Interviewer: The target is a thioredoxin-like fold domain-containing protein from Erysipelotrichales: MKKLFILILSVFMLMGCSSKTETISLKKPVTIAFYSIADCGECKAFKKNAIPYFKKVFGKQVTIKMYDMDATSTKTHYDTAINRLADFDQEYYGMGPFIDIEGYFSYLGYRAGDEEAIAKDIHNAQYDKKLTSTLEGHRFSYKS

The starting nanobody is: EVQLVESGGGLVQAGGSLRLSCVASGITISKRRIAWYRQPPGNERDWVATIVGGSTVYADSVKGRFTVSRDNAKNTLYLQMNSLEPEDTATYYCWDWQHKIWGQGTLVTVSS

Predicted starting complex, target first:
């Protein structure tokens, strides 16, 4: 009994060392629409850090849509997305990156590490939990 | 080096018109989100208008009076200001969000 218990503990410690990132199970799939602008360091950081992270933690439950603000076809998608927002100041029009979590909320801007709070916000929105305060300053609610 | 240079400011009577220019270098203006701001004497900077791609948006205080346009061949952004009022008196700036670059400004004075 003591030897089996020690073996179980050793297995758990090895399993803990094999992965730094745990998956997040959602009640339903989510689409993240990413709107990038030219020569945007934050947009590059989102592509490098956030997109791989969302694919890793959500797996098949996430779809990433990529929009280029310089493409004429993007205008309709972008205008539709911001028109859903309750408190989006027109001063922010065309600032980037703009990140729409379809059906839930949006973010303006990105810093490395924000992806963990965004993932928690997505999960919490689906589970009727309070959203993070970390991103409240650049998260935008949809109109009711 | 990224630079924005405003020009075209001056003294104008109420009801008059001015066209401001913002000449960009080191960036391609057709691919940029560029905004016009203004700073009234002794006050904070206020947003006026933005152009990004083919889209333009305006502050409520200037809608119908001000028009943003650009000449991509000259790498220049314009602000056409019509029906000017004394409240439009300010130093006008263009601003590139991505590089955090302001122009030096051009003064517009609207007399009653």
């Amino acid at each position: 009994m003591k030897k089996l218990f020690i073996l179980i503990l050793s297995v758990f410690m090895l399993m803990g060392c094999s992965s730094k990132t745990e998956t997040i199970s959602l009640k339903k799939p989510v689409t993240i629409a990413f709107y990038s602008i030219a020569d945007c360091g934050e947009c590059k950081a989102f592509k490098k850090n956030a997109i791989p992270y969302f694919k890793k933690v959500f797996g098949k439950q996430v779809t990433i849509k990529m929009y280029d603000m310089d493409a004429t076809s993007t205008k309709t998608h972008y205008d539709t997305a911001i028109n859903r927002l309750a408190d989006f100041d027109q001063e922010y029009y065309g600032m980037g990156p703009f990140i729409d979590i379809e059906g839930y909320f949006s973010y303006l801007g990105y810093r490395a590490g924000d992806e963990e709070a965004i993932a928690k916000d997505i999960h919490n929105a689906q589970y009727d939990k309070k959203l993070t305060s970390t991103l409240e300053g650049h998260r935008f609610s949809y109109k009711s | 080096e990224v630079q924005l240079v405003e020009s075209g400011g001056g003294l104008v009577q109420a009801g008059g018109s001015l066209r401001l220019s913002c000449v960009a270098s080191g960036i391609t203006i057709s691919k940029r989100r560029i905004a016009w701001y203004r700073q009234p004497p002794g006050n904070e900077r206020d947003w006026v208008a933005t152009i990004v791609g083919g889209s333009t948006v305006y502050a409520d205080s200037v809608k119908g009076r001000f028009t943003v346009s650009r000449d991509n061949a000259k790498n220049t952004l314009y602000l056409q200001m019509n029906s000017l009022e004394p409240e439009d008196t300010a130093t006008y700036y263009c601003w590139d969000w991505q590089h955090k670059i302001w122009g030096q400004g051009t003064l517009v004075t609207v007399s009653s």

Designer: Every structure and binding change here is a computational prediction, not an observation.

Interviewer: Numbering each chain sequentially, how does the binder fare with Val57Phe and Gln98Leu?

Designer: It is predicted to fare worse, so the start remains the incumbent. Originally, Val57 in CDR2 rests against target Tyr93, and Gln98 in CDR3 against target Ile37. The variant has no reliable placement, leaving the loss unexplained.

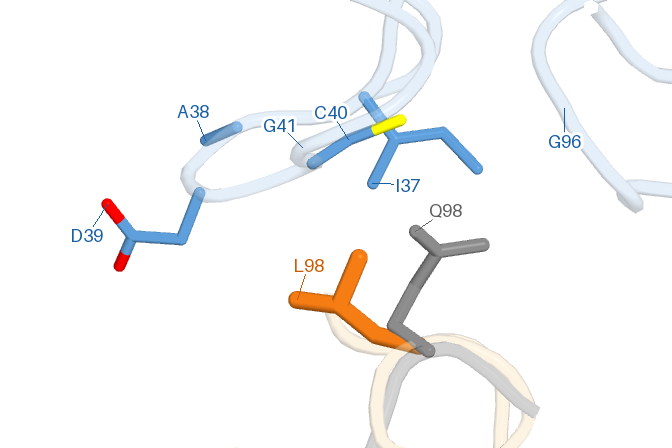
Gln98Leu near target Ile37, Asp39 and Cys40, with the old side chain gray, the new one orange and target residues blue. Dashes in these pictures mark polar contacts in a single prediction; the text follows the consensus of the predictions, so the two can differ.

Interviewer: How would Thr50Asn and Ser55Thr change the interaction?

Designer: They would strengthen it, the predictions say, and both are kept. In CDR2, Thr50 only grazes target Glu91 and Tyr93, whereas the longer Asn50 hydrogen-bonds to that glutamate's backbone. Thr55, with its extra methyl, retains serine's contact with target Tyr93 and adds target Lys75. Either substitution could be responsible.

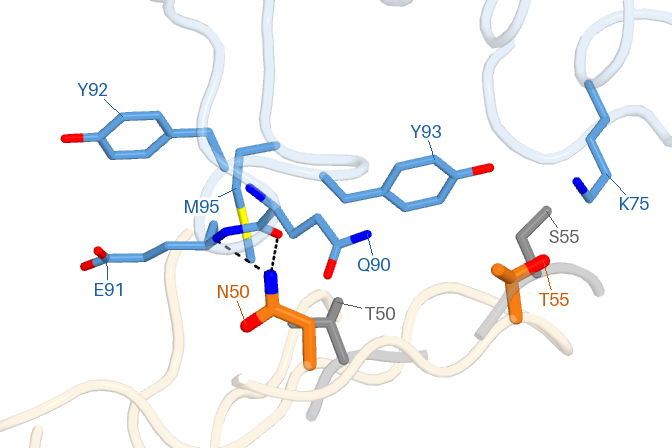
Thr50Asn and Ser55Thr beside target Lys75, Glu91 and Tyr93.

Interviewer: Do Asn50Val and Val52Asn weaken binding?

Designer: Yes, predicted binding falls sharply, and the incumbent stays. No dependable complex emerges, but valine cannot supply Asn50's side-chain hydrogen bond to the target's Glu91 backbone. Asparagine also puts a polar group where Val52 fits against target Tyr93 and Gly94.

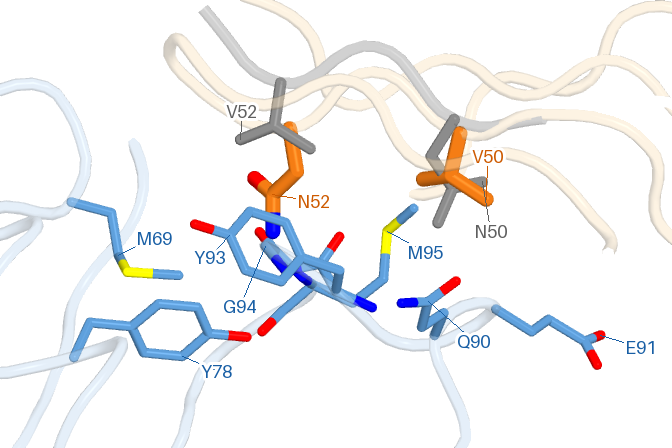
Asn50Val and Val52Asn overlaid on the earlier pose, near target Glu91, Tyr93 and Gly94.

Interviewer: I wonder whether Arg33Trp and Trp97Tyr make this a weaker binder.

Designer: Yes, far weaker in the prediction, with no clear pose. Arg33 in CDR1 touches target Ile37 and Met95, forms a salt bridge with target Asp70 and bonds to the target's Gly94 backbone. Trp97 in CDR3 meets target Met95 and bonds to the target's Gly96 backbone. Losing the charge and shrinking the CDR3 ring may both hurt.

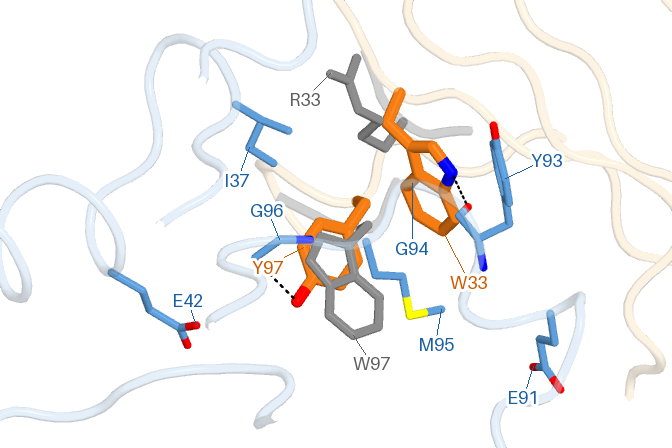
Arg33Trp and Trp97Tyr with target Ile37, Gly94, Met95 and Gly96.

Interviewer: Would Asn50Tyr and Val52Ala tighten or loosen the grip?

Designer: Loosen it greatly, as modelled. The variant's position is uncertain, but tyrosine may be too bulky where Asn50 bonds to the target's Glu91 backbone, and alanine offers less surface to target Tyr93 and Gly94. Neither is kept.

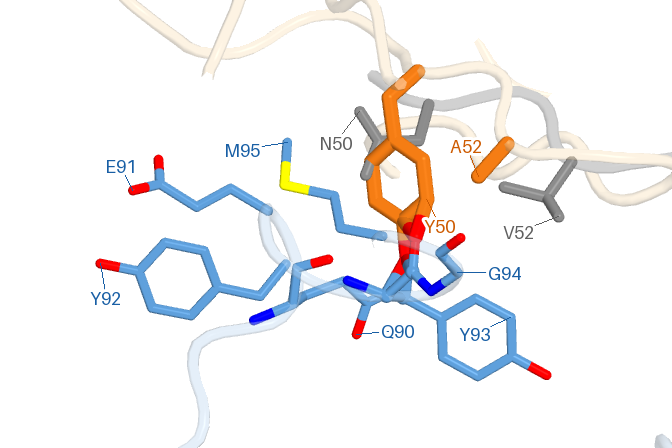
Asn50Tyr and Val52Ala near target Glu91, Tyr93 and Gly94.

Interviewer: How does a variant with Thr28Asp, Arg33His and Gln98Leu fare against the incumbent?

Designer: It is predicted to fare better, and takes over. His33 gives up arginine's contacts with target Asp70 and Met95, but still touches target Ile37 and bonds to the target's Gly94 backbone. Leu98 trades glutamine's contact with target Ile37 and bond to the target's Ala38 backbone for packing against target Asp39 and Cys40. Binder position 28 makes no lasting contact either way. Binder Trp95 and Trp97 gain packing on target Met95 and Gly96, respectively, so a closer fit may outweigh the lost salt bridge.

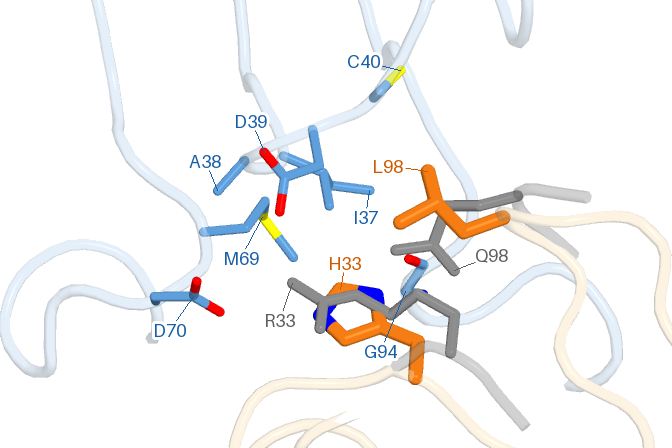
Arg33His and Gln98Leu among target Ile37, Asp39, Cys40, Asp70 and Gly94.

Interviewer: How would Arg32Tyr and Thr55Glu change the interaction?

Designer: They are expected to weaken it greatly. Tyrosine cannot replace Arg32's salt bridge to target Asp39. Glutamate might seem suited to target Lys75, but could disturb Thr55's packing there and on target Tyr93. Without a trustworthy pose, that remains inference.

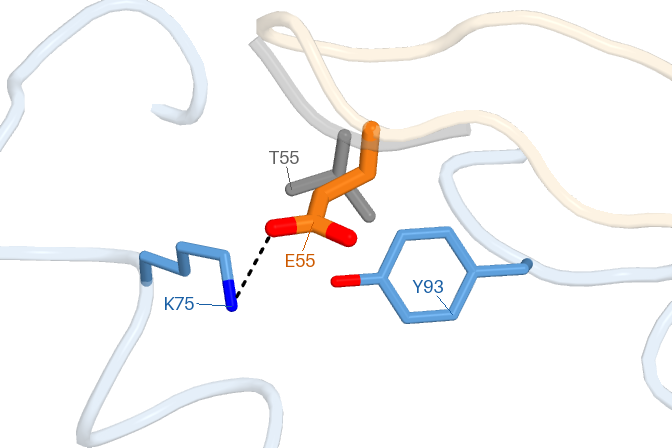
Thr55Glu beside target Lys75 and Tyr93.

Interviewer: Do Arg32Lys, Asn50Glu and Val57Pro weaken binding?

Designer: Yes, severely in the prediction, which finds no settled pose. Lysine retains the charge Arg32 offers target Asp39. However, Asn50 now bonds to the target backbone at Gln90, Glu91 and Tyr93, and glutamate lacks its donor group. Proline may also distort the strand where Val57 meets target Tyr93.

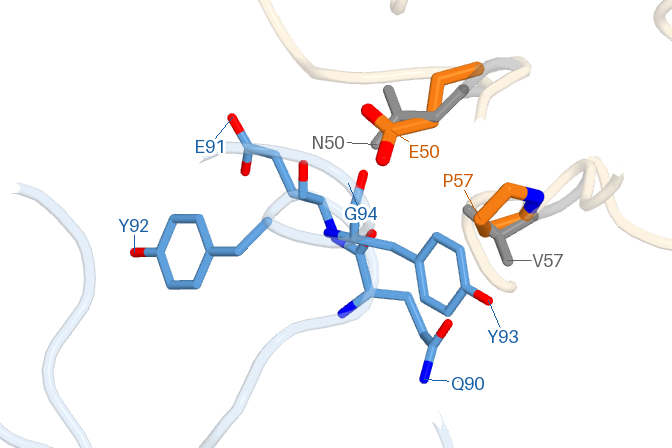
Asn50Glu and Val57Pro overlaid on the earlier pose, near target Gln90, Glu91 and Tyr93.

Interviewer: Might Lys31Arg, Thr55Val and Trp97Gly make this a weaker binder?

Designer: Yes, a much weaker one computationally, with no credible placement. Lys31 only brushes target Asp70, and valine roughly preserves Thr55's shape beside target Lys75 and Tyr93. Glycine removes the whole ring lying against target Ile37, Met95 and Gly96, a plausible cause that this trial doesn't isolate.

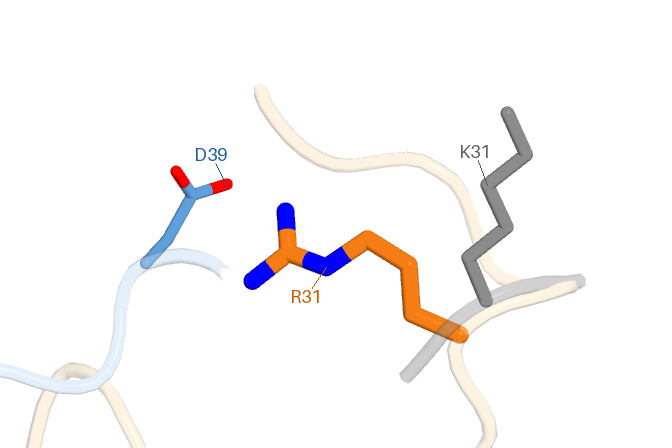
Lys31Arg overlaid on the earlier pose, near target Asp39.

Interviewer: Would Val52Met and Trp97Ile tighten or loosen the grip?

Designer: Loosen it markedly, by prediction. The geometry is unresolved, but methionine may be too long for Val52's place against target Tyr93 and Gly94, and isoleucine too small to span target Ile37, Met95 and Gly96 as tryptophan does.

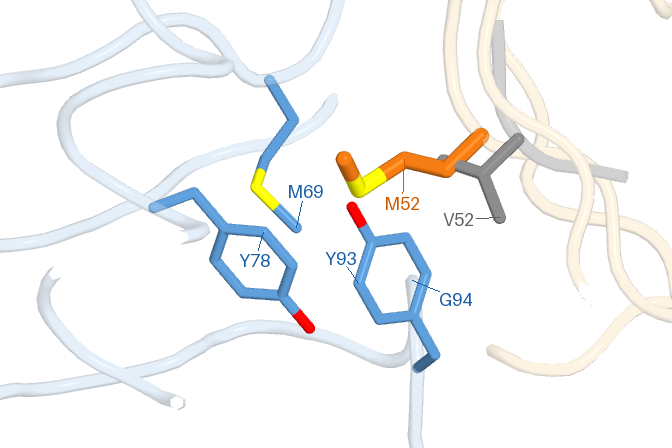
Val52Met near target Met69, Tyr93 and Gly94.

Interviewer: How does the binder fare with Val52Leu, Thr55Tyr and Val57Thr?

Designer: Far worse, as computed, and it cannot be placed reliably. All three original side chains lean on target Tyr93. Enlarging two might crowd that cluster, while threonine makes the third more polar.

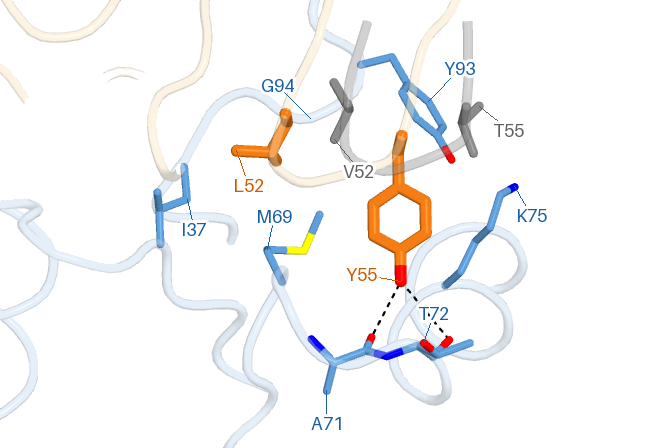
Val52Leu and Thr55Tyr around target Lys75, Tyr93 and Gly94.

Interviewer: How would His33Gln, Thr55Glu and Trp97Leu change the interaction?

Designer: They would greatly weaken predicted binding, so the incumbent still stands. The binder loses the histidine ring on target Ile37 and Gly94 and the indole on target Ile37, Met95 and Gly96, and gains a charge beside target Lys75 and Tyr93. No convincing pose shows which matters most.

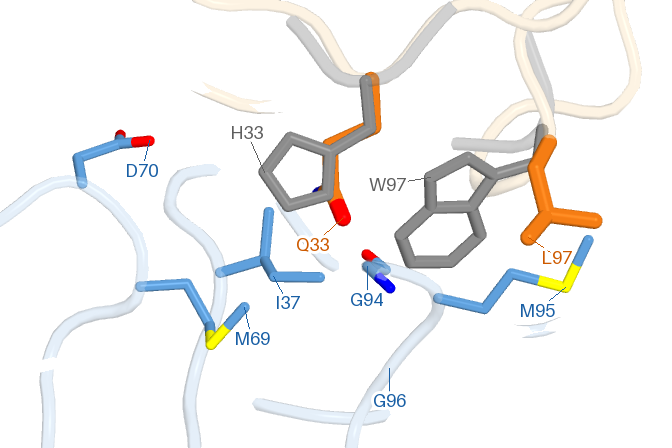
His33Gln and Trp97Leu overlaid on the earlier pose, near target Ile37, Gly94 and Met95.

Interviewer: Do Gly53Ser and Val57Phe weaken binding?

Designer: No, they strengthen predicted binding greatly, and both carry forward. Phe57 keeps valine's contact with target Tyr93 and extends to target Gln90. Binder position 53 has no persistent contact before or after, though serine could influence the loop's shape. CDR1 also rearranges: Arg32 moves its salt bridge from target Asp39 to Asp70 and takes over from His33 against target Ile37, while His33 switches its backbone partner from target Gly94 to Tyr93. Val57Phe appeared in the losing first trial, so its surroundings seem to matter.

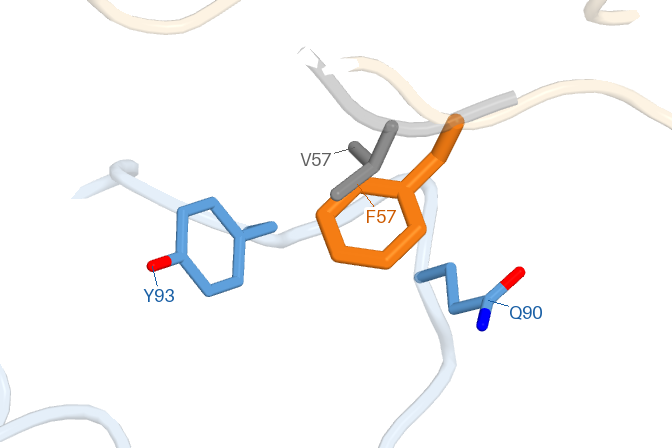
Val57Phe beside target Gln90 and Tyr93.

Interviewer: I wonder whether His33Arg and Leu98Val make a weaker binder.

Designer: Yes, far weaker as modelled, and both are dropped. Arg33 bonds to the target backbone at Gly94 instead of Tyr93 and claims target Asp70, while Arg32 leaves target Asp70 and Ile37 for Asp39. The shorter Val98 holds target Cys40 but loses Asp39. The neighbouring arginines may compete for one acidic partner, though reduced packing could also contribute.

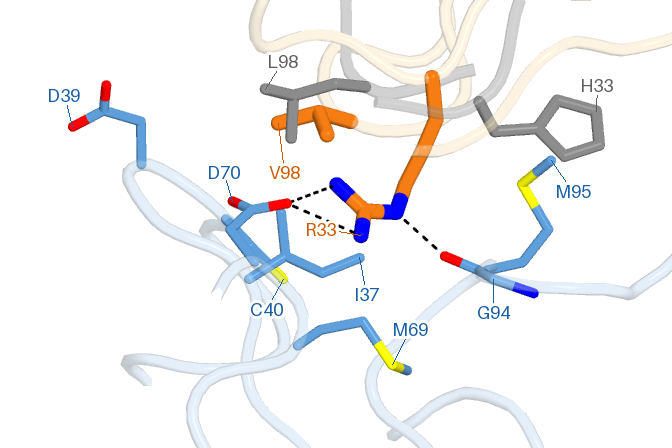
His33Arg and Leu98Val with target Asp39, Cys40, Asp70 and Gly94.

Interviewer: Would Lys31Gly and Arg32Lys tighten or loosen the grip?

Designer: Tighten it, by prediction, giving a new incumbent. Gly31 loses lysine's contact with target Asp70. Lys32 keeps the salt bridge to that aspartate and the packing on target Ile37, but lacks arginine's bond to the target's Ala38 backbone. These contacts don't explain the gain; perhaps glycine lets CDR1 settle more easily.

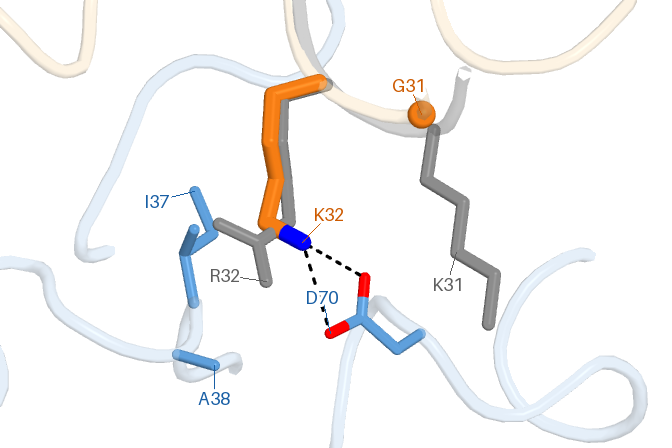
Lys31Gly and Arg32Lys near target Ile37, Ala38 and Asp70.

Interviewer: How does a variant with Val52Ile and Thr55Pro fare?

Designer: Much worse in the prediction, with its pose in doubt. Even one added carbon may crowd Val52's spot against target Tyr93 and Gly94, and proline could bend CDR2 where Thr55 touches that tyrosine. The incumbent stays.

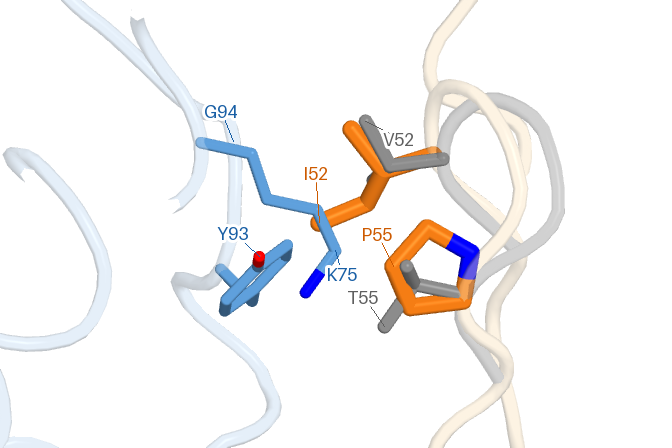
Val52Ile and Thr55Pro overlaid on the earlier pose, near target Lys75, Tyr93 and Gly94.

Interviewer: How would Lys32Arg and Phe57Val change the interaction?

Designer: They are expected to weaken it greatly. Val57 retains target Tyr93 but loses Gln90. Arg32 keeps target Ile37 and Asp70 and adds Met95 and Gly96. The binder shifts, bringing its Ser30 to target Cys40 and Gly41 and moving its His33 from target Tyr93 and Met95 to Glu42, while its Tyr37 loses packing on target Glu91. The new contacts apparently don't repay those losses.

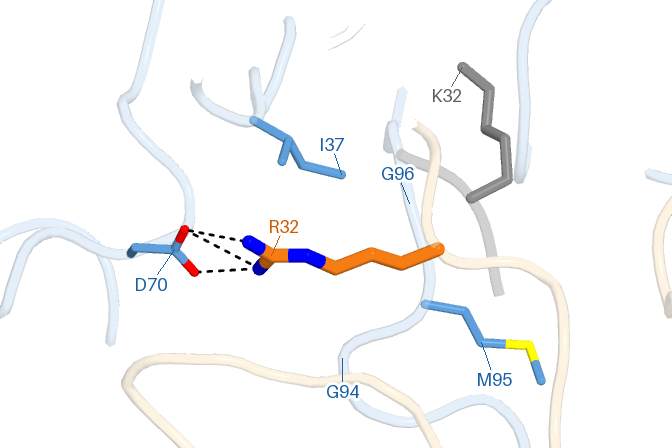
Lys32Arg with the old binder overlaid on the new pose, near target Ile37, Asp70, Met95 and Gly96.

Interviewer: Which design is best overall?

Designer: The one carrying Thr28Asp, Lys31Gly, Arg32Lys, Arg33His, Thr50Asn, Gly53Ser, Ser55Thr, Val57Phe and Gln98Leu. It has a confidently modelled interface and is predicted to bind far better than the start: EVQLVESGGGLVQAGGSLRLSCVASGIDISGKHIAWYRQPPGNERDWVANIVSGTTFYADSVKGRFTVSRDNAKNTLYLQMNSLEPEDTATYYCWDWLHKIWGQGTLVTVSS

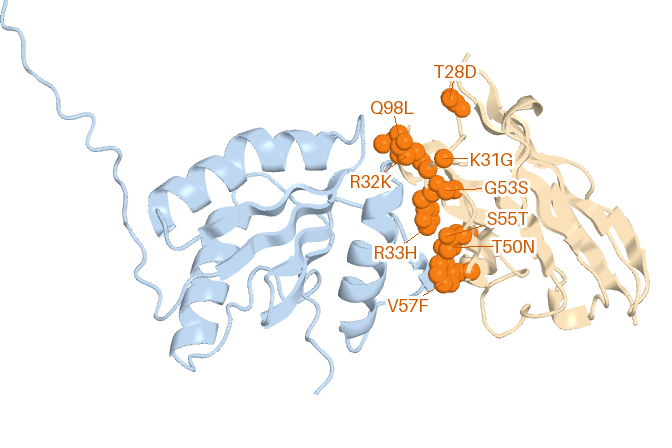
The whole final complex, with the target pale blue, the binder pale orange and side chains that differ from the start as orange spheres.

Interviewer: What does this target want from a binder?

Designer: The predictions favor covering the target's stretch from Gln90 to Gly96. On the binder, that means an amide at 50 for backbone hydrogen bonds, compact Val52 and Thr55, and an aromatic ring at 57, with framework Tyr37 and Trp47 against target Glu91. In CDR1, they favor Lys32 pairing with target Asp70 and His33 bonding to the target backbone. In CDR3, they favor large hydrophobic side chains: Trp95 and Trp97 over target Met95, and Leu98 against target Asp39 and Cys40.

They disfavor replacing binder Asn50, Val52 or Trp97, putting proline at 55 or 57, and restoring Arg33 beside Arg32. Because substitutions always came in groups, each of these preferences is an inference.